# Fitting a minibinder to a YdhG-like protein

How can a small helical protein cover exposed aromatic rings while satisfying the lysines and backbone groups around them? That is the problem posed by this site on a YdhG-like domain-containing protein from Chloroflexota.

Target: MAKTNFQSIDDYIAACPEESRAYLEQIRKLIQSLAPDAKEKISYQIAAFELNGRNLIHFAGWKRHVSLYPIPAGNEAFERQISKYAAGKGTLKFPLDEPLPLKLIGRIIKLHVRENSKKTGMKPDRKNR

Starting binder: QKEFSYEEAERVYRVAYNSNLNRKEKEELREFARAYQSGGSISSLSSKVWTLLDIFRDKLEDQ

Nothing here is measured in a lab: the structures are computed, and each effect is judged by how a prediction model rates the interface. Each candidate is made from, and compared with, the parent, the best design so far. Residues belong to the binder unless marked as the target's.

## Helix 3 and the neighboring loops

Problem: Leu52 rests against target Tyr44, while Lys59 hydrogen-bonds to target Gln45 and lies against target Trp62. Lys2 and Phe56 only graze the surface. What do K2R, L52Y, F56I and K59R do together?

Solution: The candidate is less likely to bind, by the model. Ile56 loses contact, but Tyr52 stays in touch and Arg59 adds a bond to the backbone of target Tyr44. The contacts do not explain the decline.

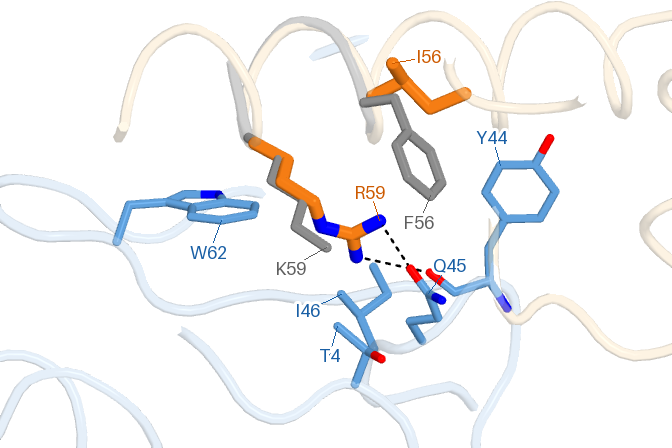
K59R and F56I near target Tyr44, Gln45 and Trp62, with old side chains gray, new ones orange and target residues blue. Throughout, dashed lines are the polar contacts of just the one model drawn; the text follows the consensus of the predictions, so the two can differ.

Problem: Ser19 hydrogen-bonds to target Gln45, Glu25 and Glu28 to target Tyr44, and Asp54 to the backbone of target Lys89 and Gly90. What follows from S19L, E25P, E28V and D54F?

Solution: Predicted binding becomes less likely. Leu19, Pro25 and Val28 make no lasting contact, and Phe54 meets target Tyr69 and Gly90 without hydrogen bonds. Removing so many polar links probably hurts, though no single replacement can be blamed.

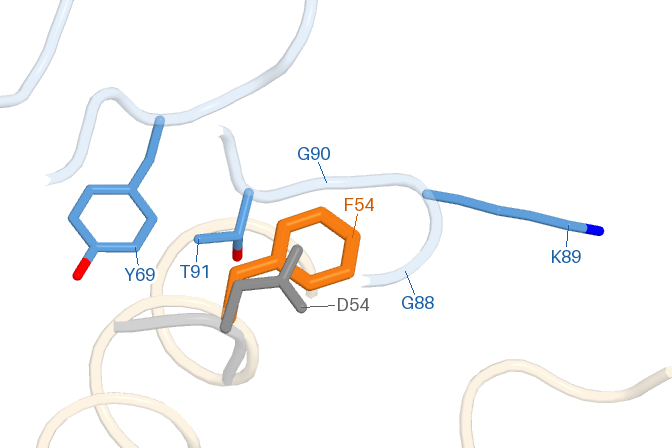
D54F beside target Tyr69, Lys89 and Gly90.

Problem: Asp58, on helix 3, lies against target Trp62, hydrogen-bonds to target Ser67 and Tyr69, and forms a salt bridge with target Lys93. How does D58I fare?

Solution: It is about as likely to bind, by the model, and is not kept. Ile58 contacts target Trp62, Tyr69 and Thr91, while Arg57 gains bonds to target Ala87 and Thr91. These may offset the lost polar network.

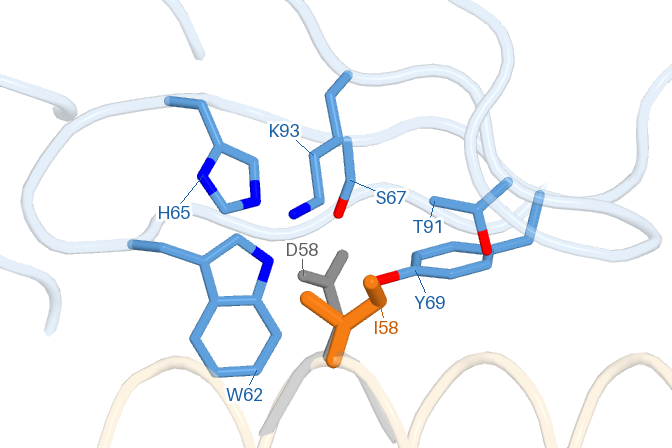
D58I among target Trp62, Ser67, Tyr69 and Lys93.

Problem: Leu52 and, faintly, Phe56 touch target Tyr44. Glu61 pairs with target Lys93, and Asp62 meets target Trp62 and hydrogen-bonds to target Lys63. What comes of L52E, F56Q, E61F and D62L?

Solution: The model finds binding far less likely. The binder shifts, Phe61 makes no stable contact, and Leu62 retains only target Trp62. Losing acids near the lysines and pressing a charged Glu52 against a ring may both contribute.

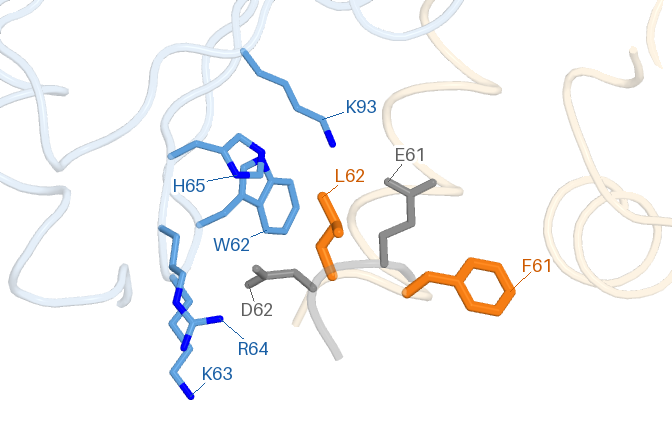
D62L and E61F near target Trp62, Lys63 and Lys93.

## The loop leading into helix 2

Problem: The hydroxyl of Ser19 bonds to target Gln45. What happens when S19A removes it?

Solution: The modelled chance of binding is essentially unchanged, and the parent stays. Ala19 only brushes target Gln45, suggesting that this hydrogen bond is dispensable.

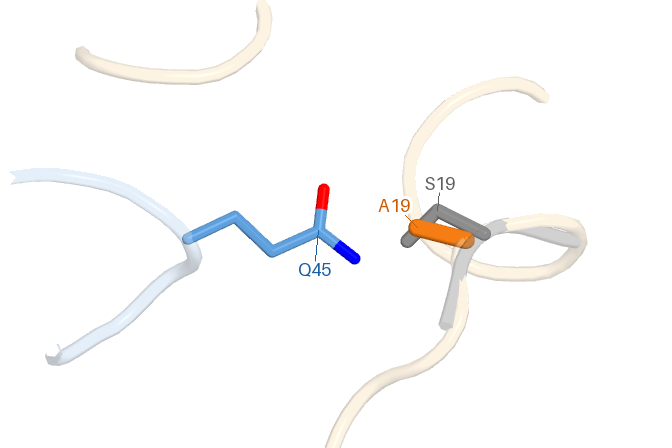
S19A beside target Gln45.

Problem: Asn20 hydrogen-bonds to target Thr4, while Leu21, Glu25 and Leu52 gather around target Tyr44. What is the effect of N20F, L21F, E25R and L52F?

Solution: This candidate is far less likely to bind, by the model. Phe20 meets target Gln45 and Phe52 stays on target Tyr44, but Phe21 scarcely reaches that ring and Arg25 disengages. The added bulk and reversed charge plausibly disrupt the fit around the tyrosine.

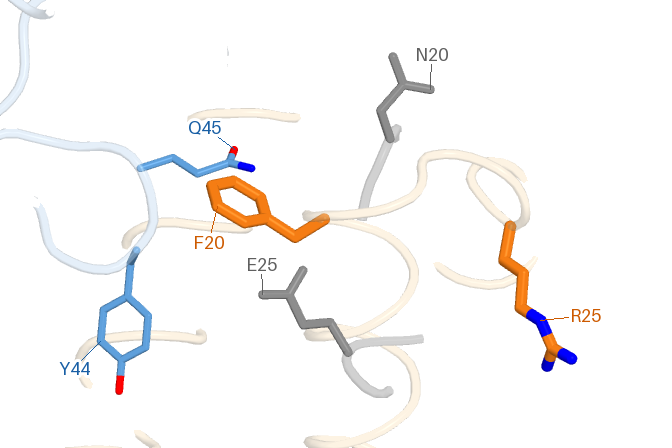
E25R and N20F near target Tyr44 and Gln45, with the old binder laid onto the new pose.

## Helix 3 across the aromatic face

Problem: Lys59 bonds to target Gln45 and leans on target Trp62. What does K59Y change?

Solution: By the model, the candidate is more likely to bind, and it becomes the parent. Tyr59 contacts target Trp62 and Met1 and hydrogen-bonds to the methionine's backbone. Phe56 also reaches target Met1, and Asn20 gains a bond to the backbone of target Thr4. A ring tipped with a hydroxyl seems suited to engaging the target's N-terminus.

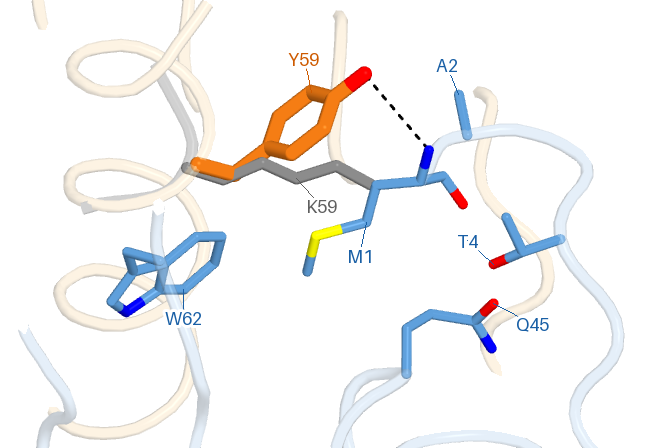
K59Y among target Met1, Gln45 and Trp62.

Problem: Trp50 touches target Lys89, and Ile55 nestles among target Tyr44, Ile46, His58 and Tyr69. Tyr59 bonds to target Met1, and Asp62 to target Lys63. How do W50D, I55L, Y59L and D62R fare?

Solution: Binding is far less likely in the prediction. The model cannot place the binder reliably, so no new contacts can be read and the cause remains unresolved.

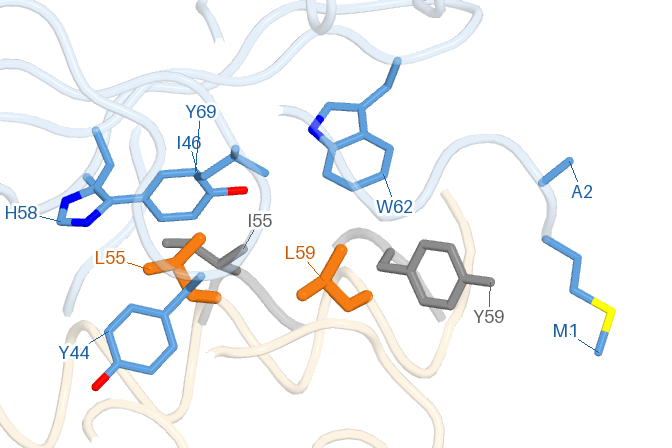
I55L and Y59L with target Met1, Tyr44, Ile46, His58, Trp62 and Tyr69.

Problem: In this parent, Asp54 touches target Tyr69 and bonds to the backbone of target Gly90. What does lengthening it with D54E do?

Solution: The candidate is about as likely to bind, by the model, and is set aside. Glu54 bonds along the backbone of target Lys89, Gly90 and Thr91, but Asp58 loses its bond to target Ser67, perhaps cancelling the gain.

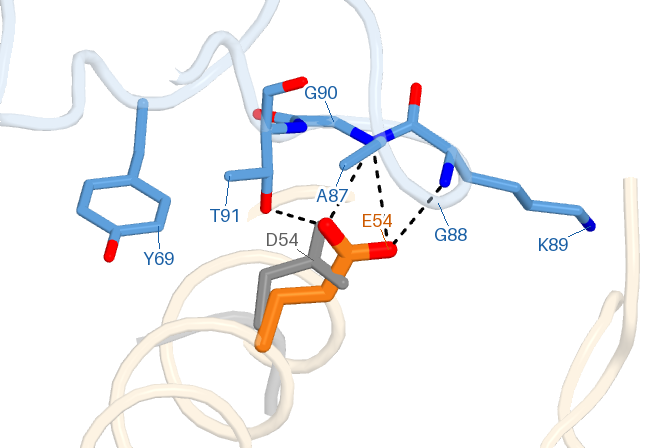
D54E beside target Tyr69 and the target loop from Ala87 to Thr91.

Problem: Asp62, at the end of helix 3, lies against target Trp62 and hydrogen-bonds with target Lys63. What about D62W?

Solution: The model rates it less likely to bind. The new tryptophan touches both residues but loses the hydrogen bonds, and packing against target Met1 disappears. Extra surface apparently cannot substitute for the acid's polar contacts.

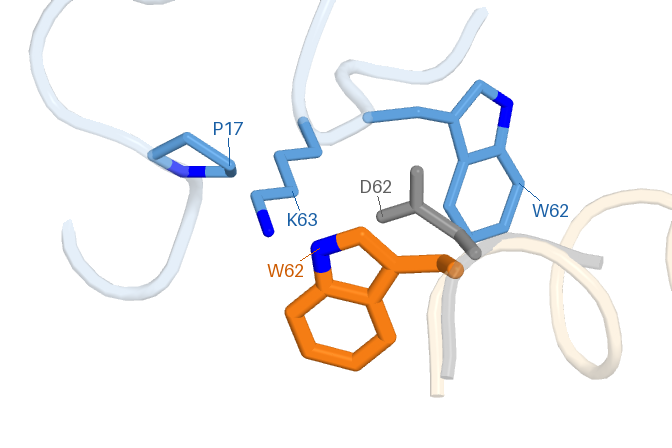
D62W near target Pro17, Trp62 and Lys63.

Problem: Glu25, Asp54 and Tyr59 bond to the backbone of target Tyr44, Gly90 and Met1 respectively, and Ile55 sits among the target's rings. What results from E25I, D54Y, I55V and Y59I?

Solution: Together they make predicted binding less likely. The binder repositions, those hydrogen bonds vanish, and the smaller Val55 no longer reaches target His58. Lost bonds and looser packing may share the blame.

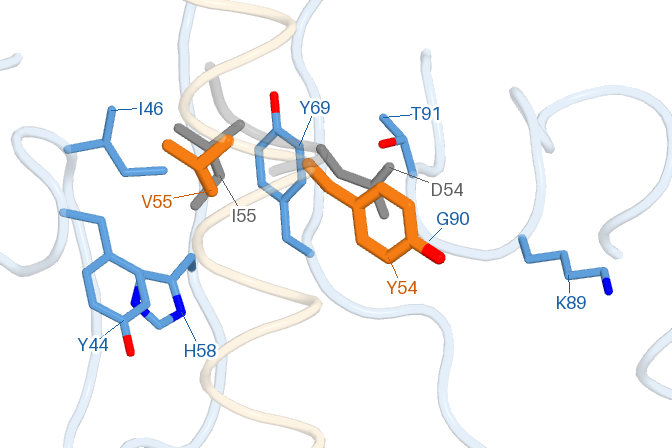
I55V and D54Y among target Tyr44, Ile46, His58, Tyr69 and Gly90.

## Around target Tyr44 and the interface rim

Problem: Lys48, early in helix 3, hydrogen-bonds to target Tyr44 through its own backbone. How does K48L turn out?

Solution: It is far less likely to bind, by the model. Leu48 keeps the backbone bond and Asp58 even gains bonds, so the contacts offer no explanation. The position may prefer a polar side chain.

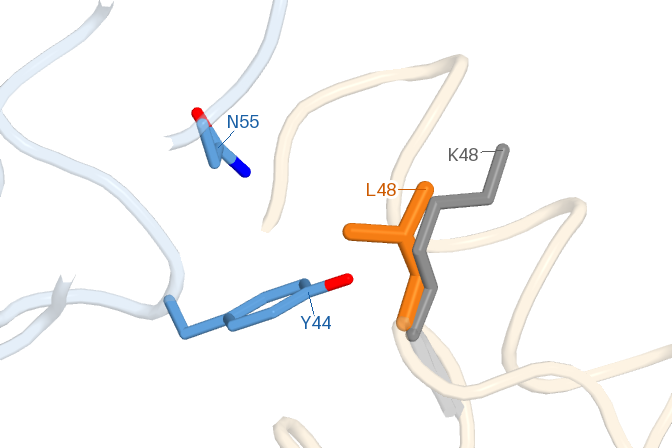
K48L near target Tyr44 and Asn55.

Problem: Glu25, on helix 2, lies against target Tyr44 and bonds to its backbone. What does the shorter acid of E25D do?

Solution: Modelled binding is less likely. Asp25 still touches the tyrosine but loses the hydrogen bond, and some contacts with the target's N-terminus go too. Since the charge is unchanged, reach probably matters.

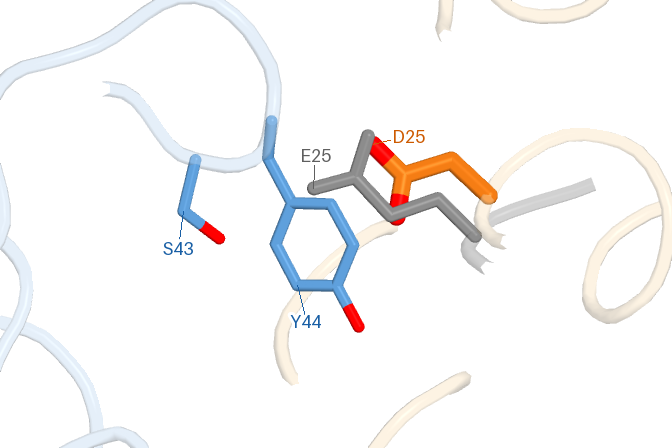
E25D beside target Ser43 and Tyr44.

Problem: Lys2 grazes target Lys89, Glu3 has no regular partner, Lys48 bonds through its backbone to target Tyr44, and Asp54 bonds to target Gly90. What do K2D, E3G, K48D and D54E produce?

Solution: The result is more likely to bind, by the model, and becomes the parent. Asp2 and Gly3 make no lasting contact, Asp48 keeps the backbone bond, and Glu54 bonds along target Lys89 to Thr91. Tyr59 gains a bond to the backbone of target Ala2. D54E alone makes no clear difference, so the gain seems to need at least one of the other replacements. Added negative charge may suit this lysine-rich site.

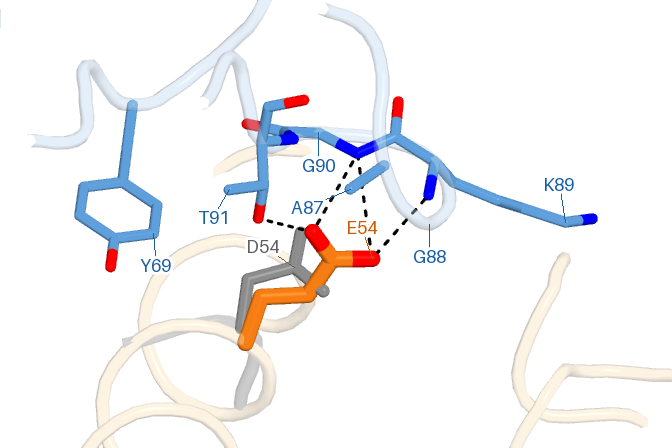
D54E with target Tyr69, Lys89, Gly90 and Thr91.

Problem: Leu52 presses against target Tyr44. What difference does L52M make?

Solution: Binding is predicted to be about equally likely, and leucine stays. Met52 touches the same ring, suggesting that either nonpolar chain serves.

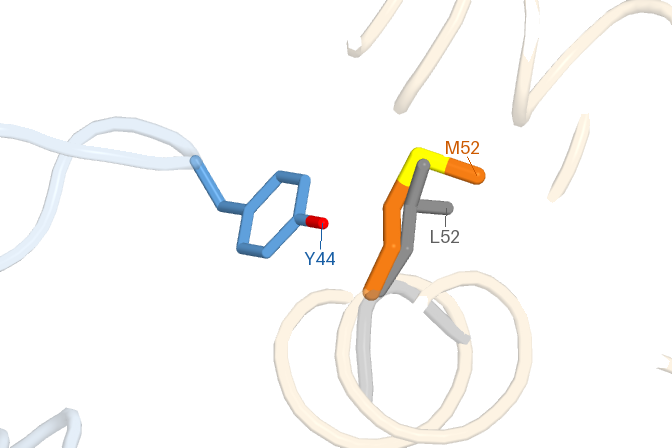
L52M beside target Tyr44.

Problem: Gln1, at the binder's tip, has no consistent contact with the target. What does Q1S do?

Solution: The model sees little change in the likelihood of binding, so the parent is retained. Ser1 also stays clear of the target. Asp58 loses its salt bridge and Tyr59 its bond to target Ala2, at no evident cost.

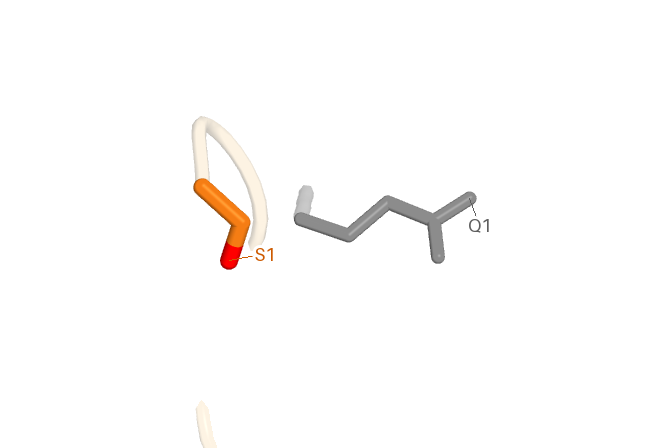
Q1S, with no target residue near enough to draw.

## What the target asks of a binder

The best design carries K59Y together with K2D, E3G, K48D and D54E. By the model, it is far more likely to bind than the starting binder, and its interface is predicted with confidence.

Final binder: QDGFSYEEAERVYRVAYNSNLNRKEKEELREFARAYQSGGSISSLSSDVWTLLEIFRDYLEDQ

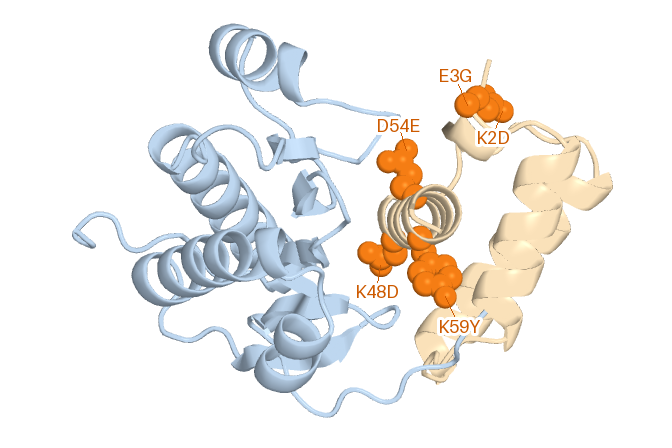
The final complex, with the target pale blue, the binder pale orange and side chains that differ from the start as orange spheres.

The predictions favor a helix laid across the target's aromatic face, with Ile55 at the center and Leu21, Thr51, Phe56 and a leucine or methionine at 52 around target Tyr44. Tyrosine at 59, linking target Trp62 to the target's N-terminus, is the only replacement shown to help on its own.

Around that core, they favor acids that reach the target's backbone: glutamate at 25, aspartate at 62, and either acid at 54. Position 48 accepts lysine or, in the best design, aspartate. Positions 1, 19 and 58 tolerate the single replacements tried.

The predictions argue against shortening Glu25, putting leucine at 48 or tryptophan at 62, and exchanging several hydrogen-bonding side chains for nonpolar ones at once.